The target is the flagellar motor switch protein FliM from Caulobacter vibrioides.

Target sequence: MADELDDQAAMAQWASENPPGGGEGVNEFGDFSGGMGGWDDGGGDGASERILNQDEIDSLLGFDLSGDGSDDRTGIRAIINSALVSYERLPMLEIVFDRLVRLMTTSLRNFTSDNVEVSLDNISSIRFGDYLNSIPLPAILAVFRAEELDNYGLLTVDSNLIYSIVDVLLGGRRGTAAMRIEGRPYTTIERVLVQRMIEVVLHDLKSAFEPLHPVSFSLDRLETNPRFAAIARPANAAILVKLRIDMEDRGGRIELLLPYATLEPIRKMLLQQFMGEKFGRDNIWEGHLATELWTTQMEVRAVLDEQQVPLSRVLNMQVGDTLMLNATPDSLVELRAGAIPLTRGRMGRRNHSIAVRAEAPLTPAAKKAVQKLK

Starting minibinder sequence: SDEELEEIKQRVSELRDKIEQLKERLEEAGDPELLRKLQEEIYELLLEVWKLWIELLLLIEGDPEELDKLAEELLELEEEIRKLHLEVEEMRKG

Computed backbone of the complex, before any changes:
Amino acid sequence: MADELDDQAAMAQWASENPPGGGEGVNEFGDFSGGMGGWDDGGGDGASERILNQDEIDSLLGFDLSGDGSDDRTGIRAIINSALVSYERLPMLEIVFDRLVRLMTTSLRNFTSDNVEVSLDNISSIRFGDYLNSIPLPAILAVFRAEELDNYGLLTVDSNLIYSIVDVLLGGRRGTAAMRIEGRPYTTIERVLVQRMIEVVLHDLKSAFEPLHPVSFSLDRLETNPRFAAIARPANAAILVKLRIDMEDRGGRIELLLPYATLEPIRKMLLQQFMGEKFGRDNIWEGHLATELWTTQMEVRAVLDEQQVPLSRVLNMQVGDTLMLNATPDSLVELRAGAIPLTRGRMGRRNHSIAVRAEAPLTPAAKKAVQKLK
Amino acid sequence: SDEELEEIKQRVSELRDKIEQLKERLEEAGDPELLRKLQEEIYELLLEVWKLWIELLLLIEGDPEELDKLAEELLELEEEIRKLHLEVEEMRKG
């Protein structure tokens, strides 16, 4: 348990001193994919990031996994859950953000009385500390609370958008034609107007989440110094959403940051792939989910026979005793995953090892379990 | 212009009436769908207050004392609307 924390600390120190390739996080899968392998799970298995862990497999197969959830207070389980969420991407979030973009286009057109188009530039995973260090200043950072999730998020408005909103709302009076960043503090009016735009965006975010899970988003405070916007530990992973706001002759960017810890209470809903009816579904998402399922690994047992035997016979069993099985050397062996029978096969030898060759198609129970995974 | 100022005054008065009507509807509301509908109406009133505030800010000429009084009234309406929003949120929680 402590070895993962020590490995993370060593990796963080090394990465902070000499980031590979400039360290901008140009890798779409986040800085963790930058090649730090140091433990058994990460060290030899590049494909393992696509494989569901045992808890997720058991949940998808309908098993009750209550055994390991009892230690959520230790912090170690929260760290592990954050890493797992980071590796799997959250498909339903991308649907939510597509909806957000459409809602924001309508709401910002109404808010500004101008022709506004909102588009989604990028969704990625990033470490919180790396994000705060990457923000071009000056900017406005809104700390907001996801009320039902009892945690925080961050919304960043770049300088170009700040001045674009002010210019549009106030009628384009002495606007700077070149949109230069002068480093002056924002005025009270500028802060109020930007805050109102942020509240419109947070309202749209509520509406975008509503088909999935009702979440209210309230503005907690505005900051201009990233040091005062520390809503998570620097090592914590977060989803970063970059939005582009285009106006006729102006525009800028909004960035939305949601720590995975903030999303944890609704993680199971965010992993579901079969809610497309509520959102109007995109074929790209179906293809991505199917690929992840086909790379899942599971334990398979070959069962030769099962018998009920008196307990006294088991307790008195000695070396040399014989247990008669209801099987012959030609009998088929049942292949199982947990309690689910998969198929039957014939035992044989391959390369000096015992092997089982499948002789039947998958059972109806196995086909039903696969449909639950879709 | 005096015509623009009188239009703003009338819209402020209409907003105040709508807020009072919402308060009455909220006292009688217990249905979750009605509460959700009231939340959206409250948000739309907030957006209207913000638009009026901008229109008042851009009004170049007029009696400064009247402009200040209207600006204060809009701030009071916004505060009332935000209180109604919190009340609806508490009622939806239980």
């Amino acid at each position: 348990m402590a070895d993962e924390l020590d490995d993370q600390a060593a990796m963080a120190q090394w990465a902070s001193e000499n980031p590979p390739g400039g360290g901008e996080g140009v890798n779409e899968f986040g800085d963790f994919s930058g090649g730090m392998g140091g433990w058994d799970d990460g060290g030899g298995d590049g494909a393992s990031e696509r494989i569901l862990n045992q808890d997720e497999i058991d949940s998808l197969l309908g098993f009750d996994l209550s055994g390991d959830g009892s230690d959520d207070r230790t912090g170690i389980r929260a760290i592990i859950n954050s890493a797992l969420v980071s590796y799997e991407r959250l498909p339903m979030l991308e649907i939510v953000f597509d909806r957000l973009v459409r809602l924001m286009t309508t709401s910002l057109r109404n808010f500004t009385s101008d022709n506004v188009e909102v588009s989604l530039d990028n969704i990625s995973s990033i470490r919180f500390g790396d994000y705060l260090n990457s923000i071009p200043l000056p900017a406005i950072l809104a700390v907001f609370r996801a009320e039902e999730l009892d945690n925080y998020g961050l919304l960043t408005v770049d300088s170009n958008l700040i001045y674009s909103i002010v210019d549009v709302l106030l009628g384009g009076r002495r606007g700077t034609a070149a949109m230069r960043i002068e480093g002056r503090p924002y005025t009270t009016i500028e802060r109020v107007l930007v805050q109102r735009m942020i509240e419109v965006v947070l309202h749209d975010l509520k509406s975008a989440f509503e088909p999935l899970h009702p979440v209210s988003f309230s503005l907690d405070r505005l900051e201009t110094n990233p040091r005062f916007a520390a809503i998570a530990r620097p090592a914590n992973a977060a989803i970063l959403v970059k939005l582009r706001i285009d106006m006729e002759d102006r525009g800028g960017r909004i960035e939305l940051l949601l720590p995975y810890a903030t999303l944890e209470p609704i993680r199971k809903m965010l992993l579901q792939q079969f809610m497309g009816e509520k959102f109007g579904r995109d074929n790209i998402w179906e293809g991505h989910l199917a690929t992840e399922l086909w790379t899942t690994q599971m334990e398979v047992r070959a069962v030769l026979d099962e018998q009920q035997v008196p307990l006294s016979r088991v307790l008195n069993m000695q070396v040399g005793d014989t247990l008669m099985l209801n099987a012959t050397p030609d009998s088929l062996v049942e292949l199982r995953a947990g309690a689910i029978p998969l198929t039957r096969g014939r035992m044989g030898r391959r390369n000096h090892s015992i092997a089982v060759r499948a002789e039947a198609p998958l059972t109806p129970a196995a086909k039903k379990a696969v449909q639950k995974l879709k | 212009s005096d015509e623009e100022l009188e239009e703003i005054k009338q819209r402020v008065s209409e907003l105040r009436d709508k807020i009072e009507q919402l308060k009455e509807r909220l006292e009688e509301a217990g249905d979750p769908e009605l509460l959700r509908k009231l939340q959206e109406e409250i948000y739309e009133l907030l957006l209207e207050v913000w638009k009026l505030w901008i229109e008042l800010l851009l009004l170049i000429e007029g009696d400064p004392e009247e402009l200040d009084k209207l600006a204060e009234e809009l701030l009071e309406l916004e505060e009332e609307i935000r209180k109604l929003h919190l009340e609806v949120e508490e009622m939806r929680k239980g």

All structures and binding outcomes described here are computational predictions, not measurements.

The first variant, W50D, sends computed binding far below that of the starting design. The binder's Trp50, on helix 2, lies against the target's Arg196 and Glu199, and with aspartate in its place the complex can no longer be modelled reliably. A broad indole ring can cover the aliphatic stems of these charged side chains, whereas aspartate probably leaves them bare and brings a negative charge near Glu199. The starting design remains the incumbent.

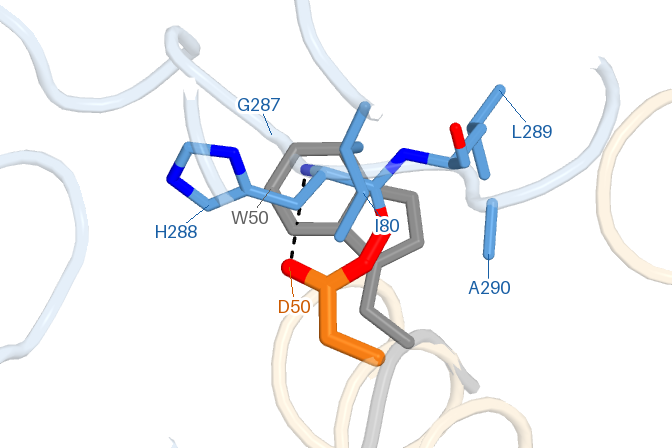
W50D, with the old binder overlaid on the new pose, the old side chain gray, the new one orange, and target residues Ile80 and Gly287 to Ala290 blue. These views use one predicted model apiece and draw its polar contacts as dashes; the description keeps to bonds found in a majority of the models.

With I60Q, computed binding stays about level. Binder position 60 is in a loop, where neither isoleucine nor glutamine keeps a lasting contact with FliM. Elsewhere, the binder's Trp50 and Trp53 gain packing against the target's Phe111 and Ile189, respectively, and its Lys93 forms a salt bridge with the target's Glu147. These additions bring no clear net benefit, and the substitution is not kept.

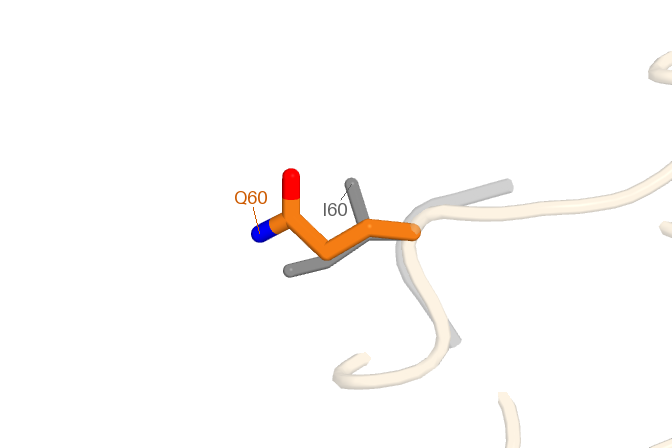
I60Q, with no target residue near enough to be drawn.

I60L, at the same loop position, lowers computed binding sharply. The original isoleucine has no consistent partner on the target, yet its isomer leucine leaves the binder without a dependable placement. The contacts do not explain so large an effect from so small a change, and the incumbent stands.

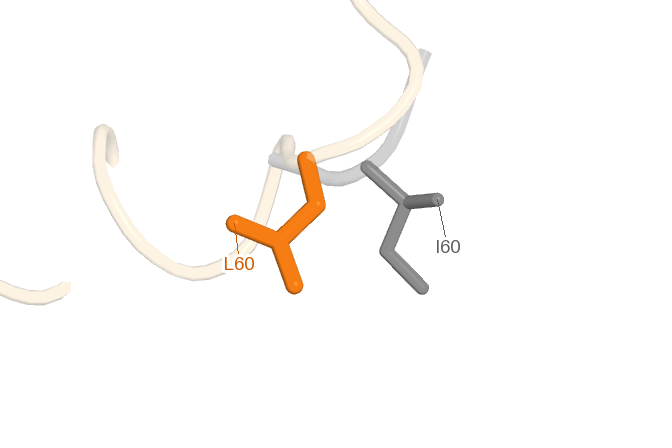
I60L, with the old binder overlaid on the new pose and no target residue close enough to show.

Computed binding also drops steeply for R82K/R92H, a pair of substitutions on helix 3. In the incumbent, the binder's Arg82 forms a salt bridge with the target's Glu199, while its Arg92 sits near the like charge of the target's Lys206. The variant yields no trustworthy bound arrangement. Lysine keeps the charge at position 82 but may lack the reach and hydrogen-bonding geometry of arginine, although the loss cannot be assigned to either substitution alone. Neither is retained.

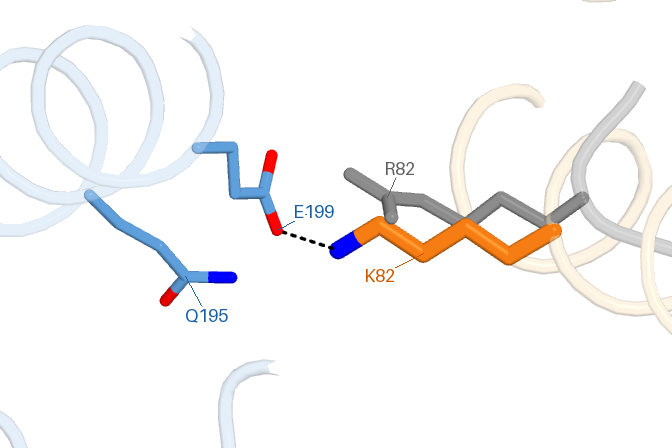
R82K beside the target's Gln195 and Glu199.

I60E nudges computed binding up. Like isoleucine, glutamate in this binder loop makes no persistent contact with FliM, but the binder's Trp53 now rests on the target's Ile189 and its Leu58 reaches the target's Arg173. The benefit may be indirect, perhaps a small shift in seating or a longer-range attraction to target arginines. The Trp53 contact is unlikely to be the whole explanation, since it also appears with I60Q. The I60E variant becomes the incumbent.

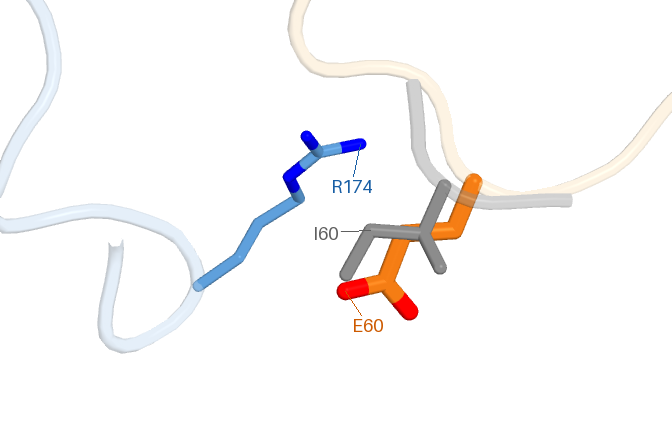
I60E shown with the target's Arg174.

Adding W53L/E89N takes computed binding down a long way. The binder's Trp53, on helix 2, spans the target's Ile189 and Arg196 in the incumbent, and its Glu89, on helix 3, lies near the similarly charged Glu148 of the target. After the two changes, the binder's position is uncertain. Removing a like-charge pairing would ordinarily be harmless, which makes the smaller side chain at 53 the likelier cause, but this variant does not separate the two. Both are discarded.

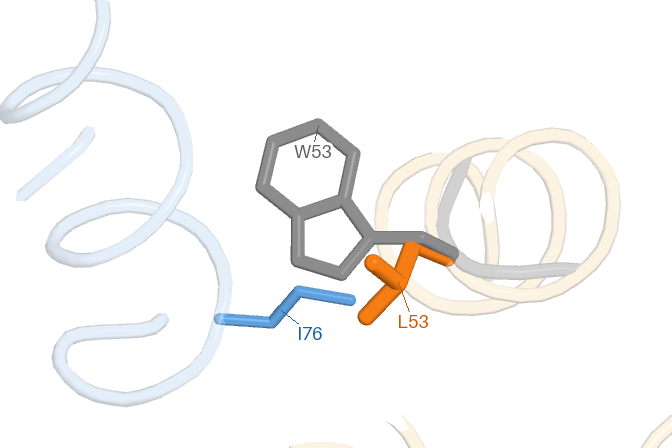
W53L and the target's Ile76, with the old binder superimposed on the new pose.

The single substitution W53M likewise produces a large fall in computed binding. No reliable complex emerges, so replacing the binder's Trp53 is enough by itself to upset the modelled interface. Methionine is hydrophobic but narrow and flexible, and it presumably cannot cover the target's Ile189 and Arg196 as a flat, rigid ring does. Tryptophan stays.

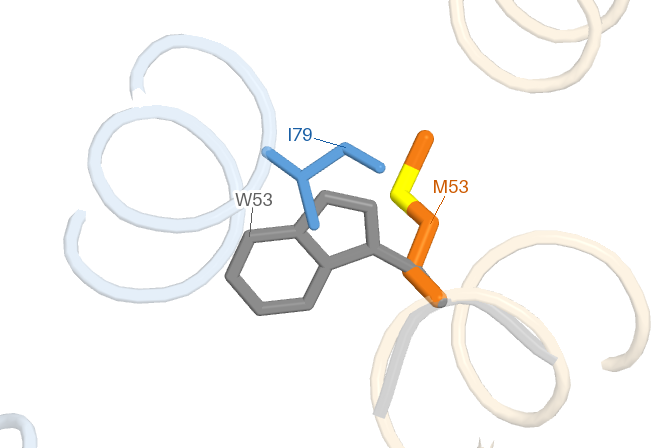
W53M and the target's Ile79, with the old binder superimposed on the new pose.

Q39D/L58W leaves computed binding essentially unchanged. On binder helix 2, Gln39 only grazes the target's Lys206, whereas Asp39 forms a salt bridge with it. Farther along, Leu58 lies against the target's Leu170 and Arg173. Trp58 keeps both contacts, extends over the target's Gly171 and Gly172, and makes backbone-mediated hydrogen bonds with its Leu169 and Arg173.

In exchange, the binder's Glu40 loses a hydrogen bond to the target's His203, and its Leu57 comes off the target's Ile189. The binder's Glu89 merely trades one acidic target neighbour, Glu148, for another, Glu147. Gains and losses may cancel, and the incumbent still carries only I60E.

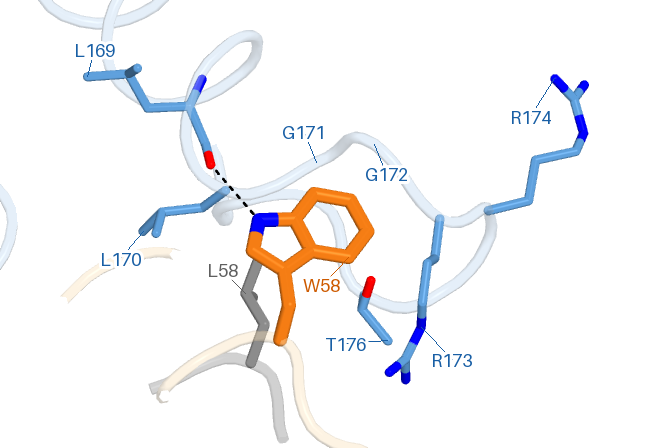
L58W alongside target residues Leu169 to Arg174 and Thr176.

Under R82Y, computed binding falls heavily. The salt bridge from the binder's Arg82 to the target's Glu199 is impossible for a neutral tyrosine, and the prediction settles on no convincing complex. Together with the earlier variant containing lysine here, this suggests that both the charge and the shape of arginine matter. Arg82 is retained.

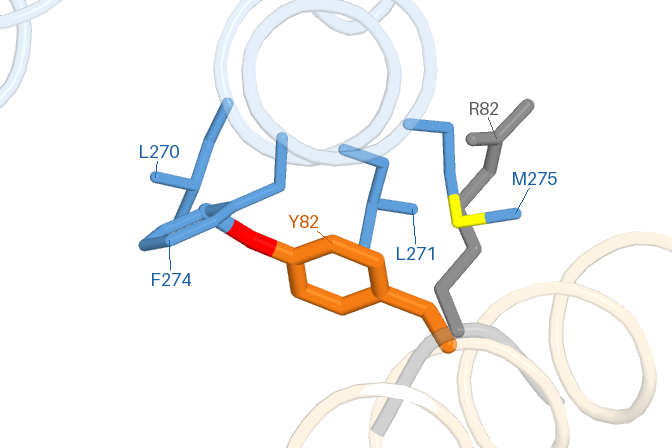
R82Y with the target's Leu270, Leu271, Phe274 and Met275, the old binder laid over the new pose.

K51R brings a large decrease in computed binding as well. The binder's Lys51, on helix 2, hydrogen-bonds to the target's Asn110, while the arginine variant cannot be placed on FliM with any certainty. Since the charge is preserved, a plausible reading is that the bulkier guanidinium group fits poorly where lysine's compact amine sits. The incumbent is unchanged.

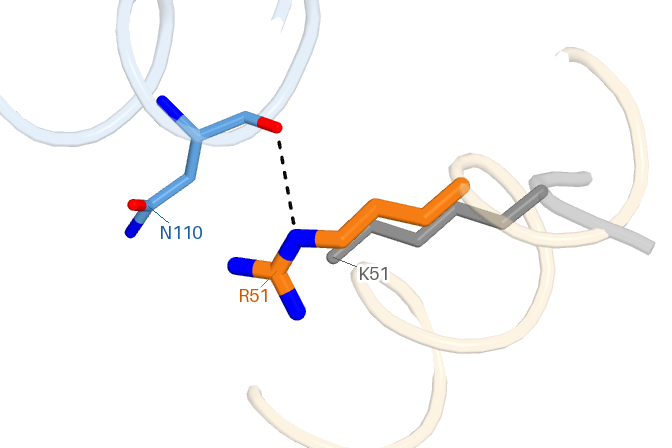
K51R next to the target's Asn110.

Computed binding goes up with Q39E/K93R. The binder's Glu39 turns a glancing contact with the target's Lys206 into a salt bridge. At the end of helix 3, where Lys93 only brushes the target's Glu147, Arg93 lies against the target's Glu148 and pairs with its charge. The binder's Glu89 also ceases to crowd Glu148, although its Glu40 and Leu58 lose their respective contacts with the target's His203 and Arg173. Better charge matching probably accounts for the rise, but neither substitution can be given sole credit. Both join I60E in the new incumbent.

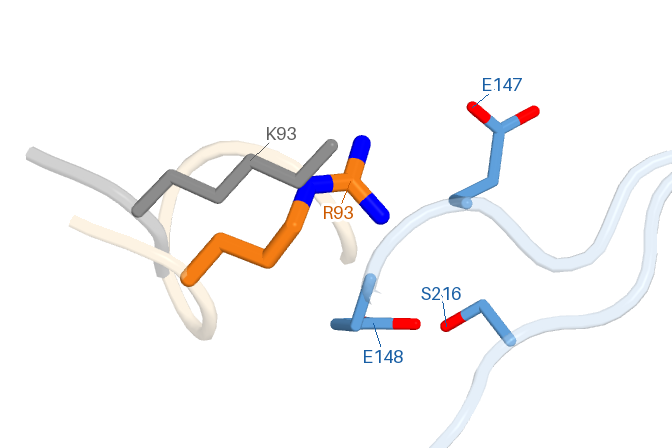
K93R with the target's Glu147, Glu148 and Ser216.

The charge reversal R93E moves computed binding down. The packing and salt bridge between the binder's Arg93 and the target's Glu148 disappear, and Glu93 finds no stable partner, plausibly because the target's Glu147 and Glu148 repel it. The binder's Glu40 regains its hydrogen bond to the target's His203, but its Trp53 loses touch with the target's Ile189. The incumbent keeps Arg93.

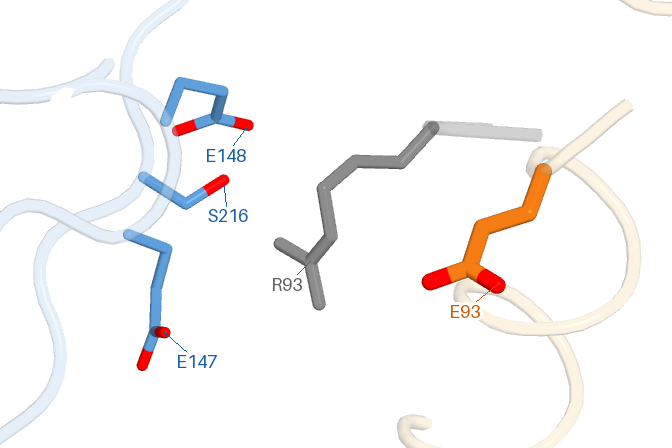
R93E with the target's Glu147, Glu148 and Ser216.

A slight rise in computed binding follows from Y43W. On binder helix 2, Tyr43 leans only on the target's His203, while Trp43 covers Glu199 and Val200 as well. The larger ring appears to fill more of the surface along this target helix while preserving the original contact. Y43W is carried forward into the incumbent.

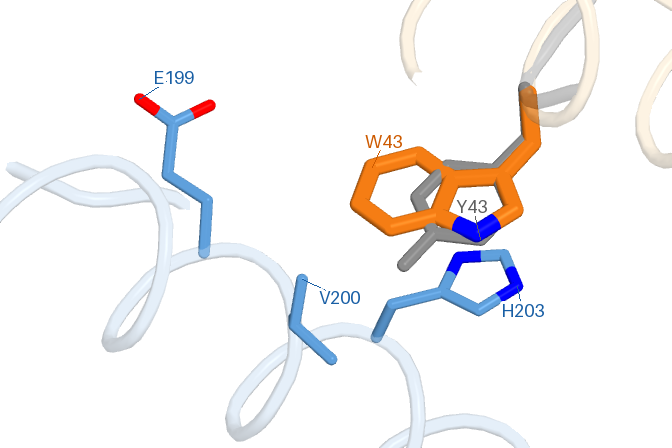
Y43W against the target's Glu199, Val200 and His203.

R93Q makes little difference to computed binding. The binder's Gln93 hydrogen-bonds to the target's Glu148 in place of arginine's salt bridge. Meanwhile, the binder's Arg36 gains a salt bridge to the target's Glu210, and its Glu89 loses one to the target's Lys206. A neutral hydrogen-bond donor thus seems adequate at position 93, so the penalty for glutamate may owe more to its negative charge than to the absence of arginine. The substitution is not adopted.

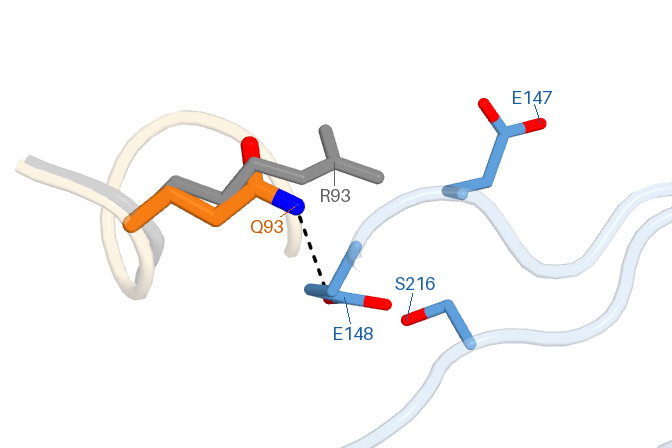
R93Q with the target's Glu147, Glu148 and Ser216.

The best design of the series is Q39E/Y43W/I60E/K93R, with a confidently modelled interface and computed binding far above that of the start.

Final sequence: SDEELEEIKQRVSELRDKIEQLKERLEEAGDPELLRKLEEEIWELLLEVWKLWIELLLLEEGDPEELDKLAEELLELEEEIRKLHLEVEEMRRG

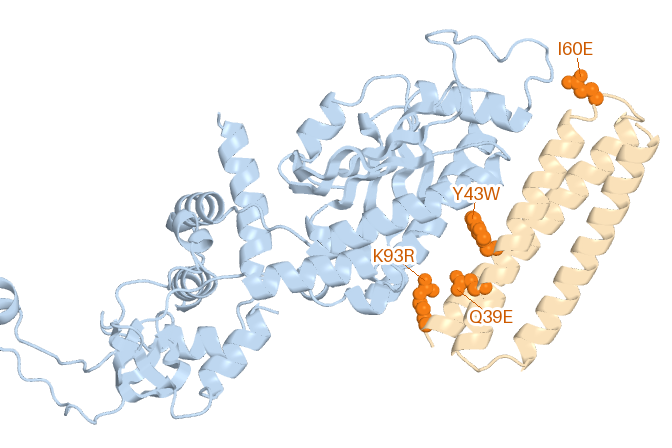
The whole final complex, with FliM pale blue, the binder pale orange and the side chains that differ from the start as orange spheres.

Against this site on FliM, the predictions favor a helix bearing large aromatic side chains. The binder's Trp43 covers the target's Glu199, Val200 and His203, Trp50 covers Phe111, Arg196 and Glu199, and Trp53 covers Ile189, Val192 and Arg196. Aliphatic binder residues extend this surface, with Ile54 on the target's Leu169 and Leu193, Leu57 on Ile189, and Leu58 on Leu170.

Around that core, the predictions favor matched polar partners, especially binder Lys51 for the target's Asn110 and binder Arg82 for its Glu199. Further salt bridges run from the binder's Glu78 to the target's Arg196, from Glu39 and Glu89 to Lys206, and from Arg92 to Glu210. Binder position 93 can meet the target's Glu148 with either arginine or glutamine, and glutamate is slightly preferred at loop position 60.

The binder changes that the predictions disfavor are smaller, nonaromatic side chains at 50 or 53, an acid at 93, and replacement of Arg82. Even the conservative-looking K51R and I60L are best avoided, as each carries a large cost in computed binding.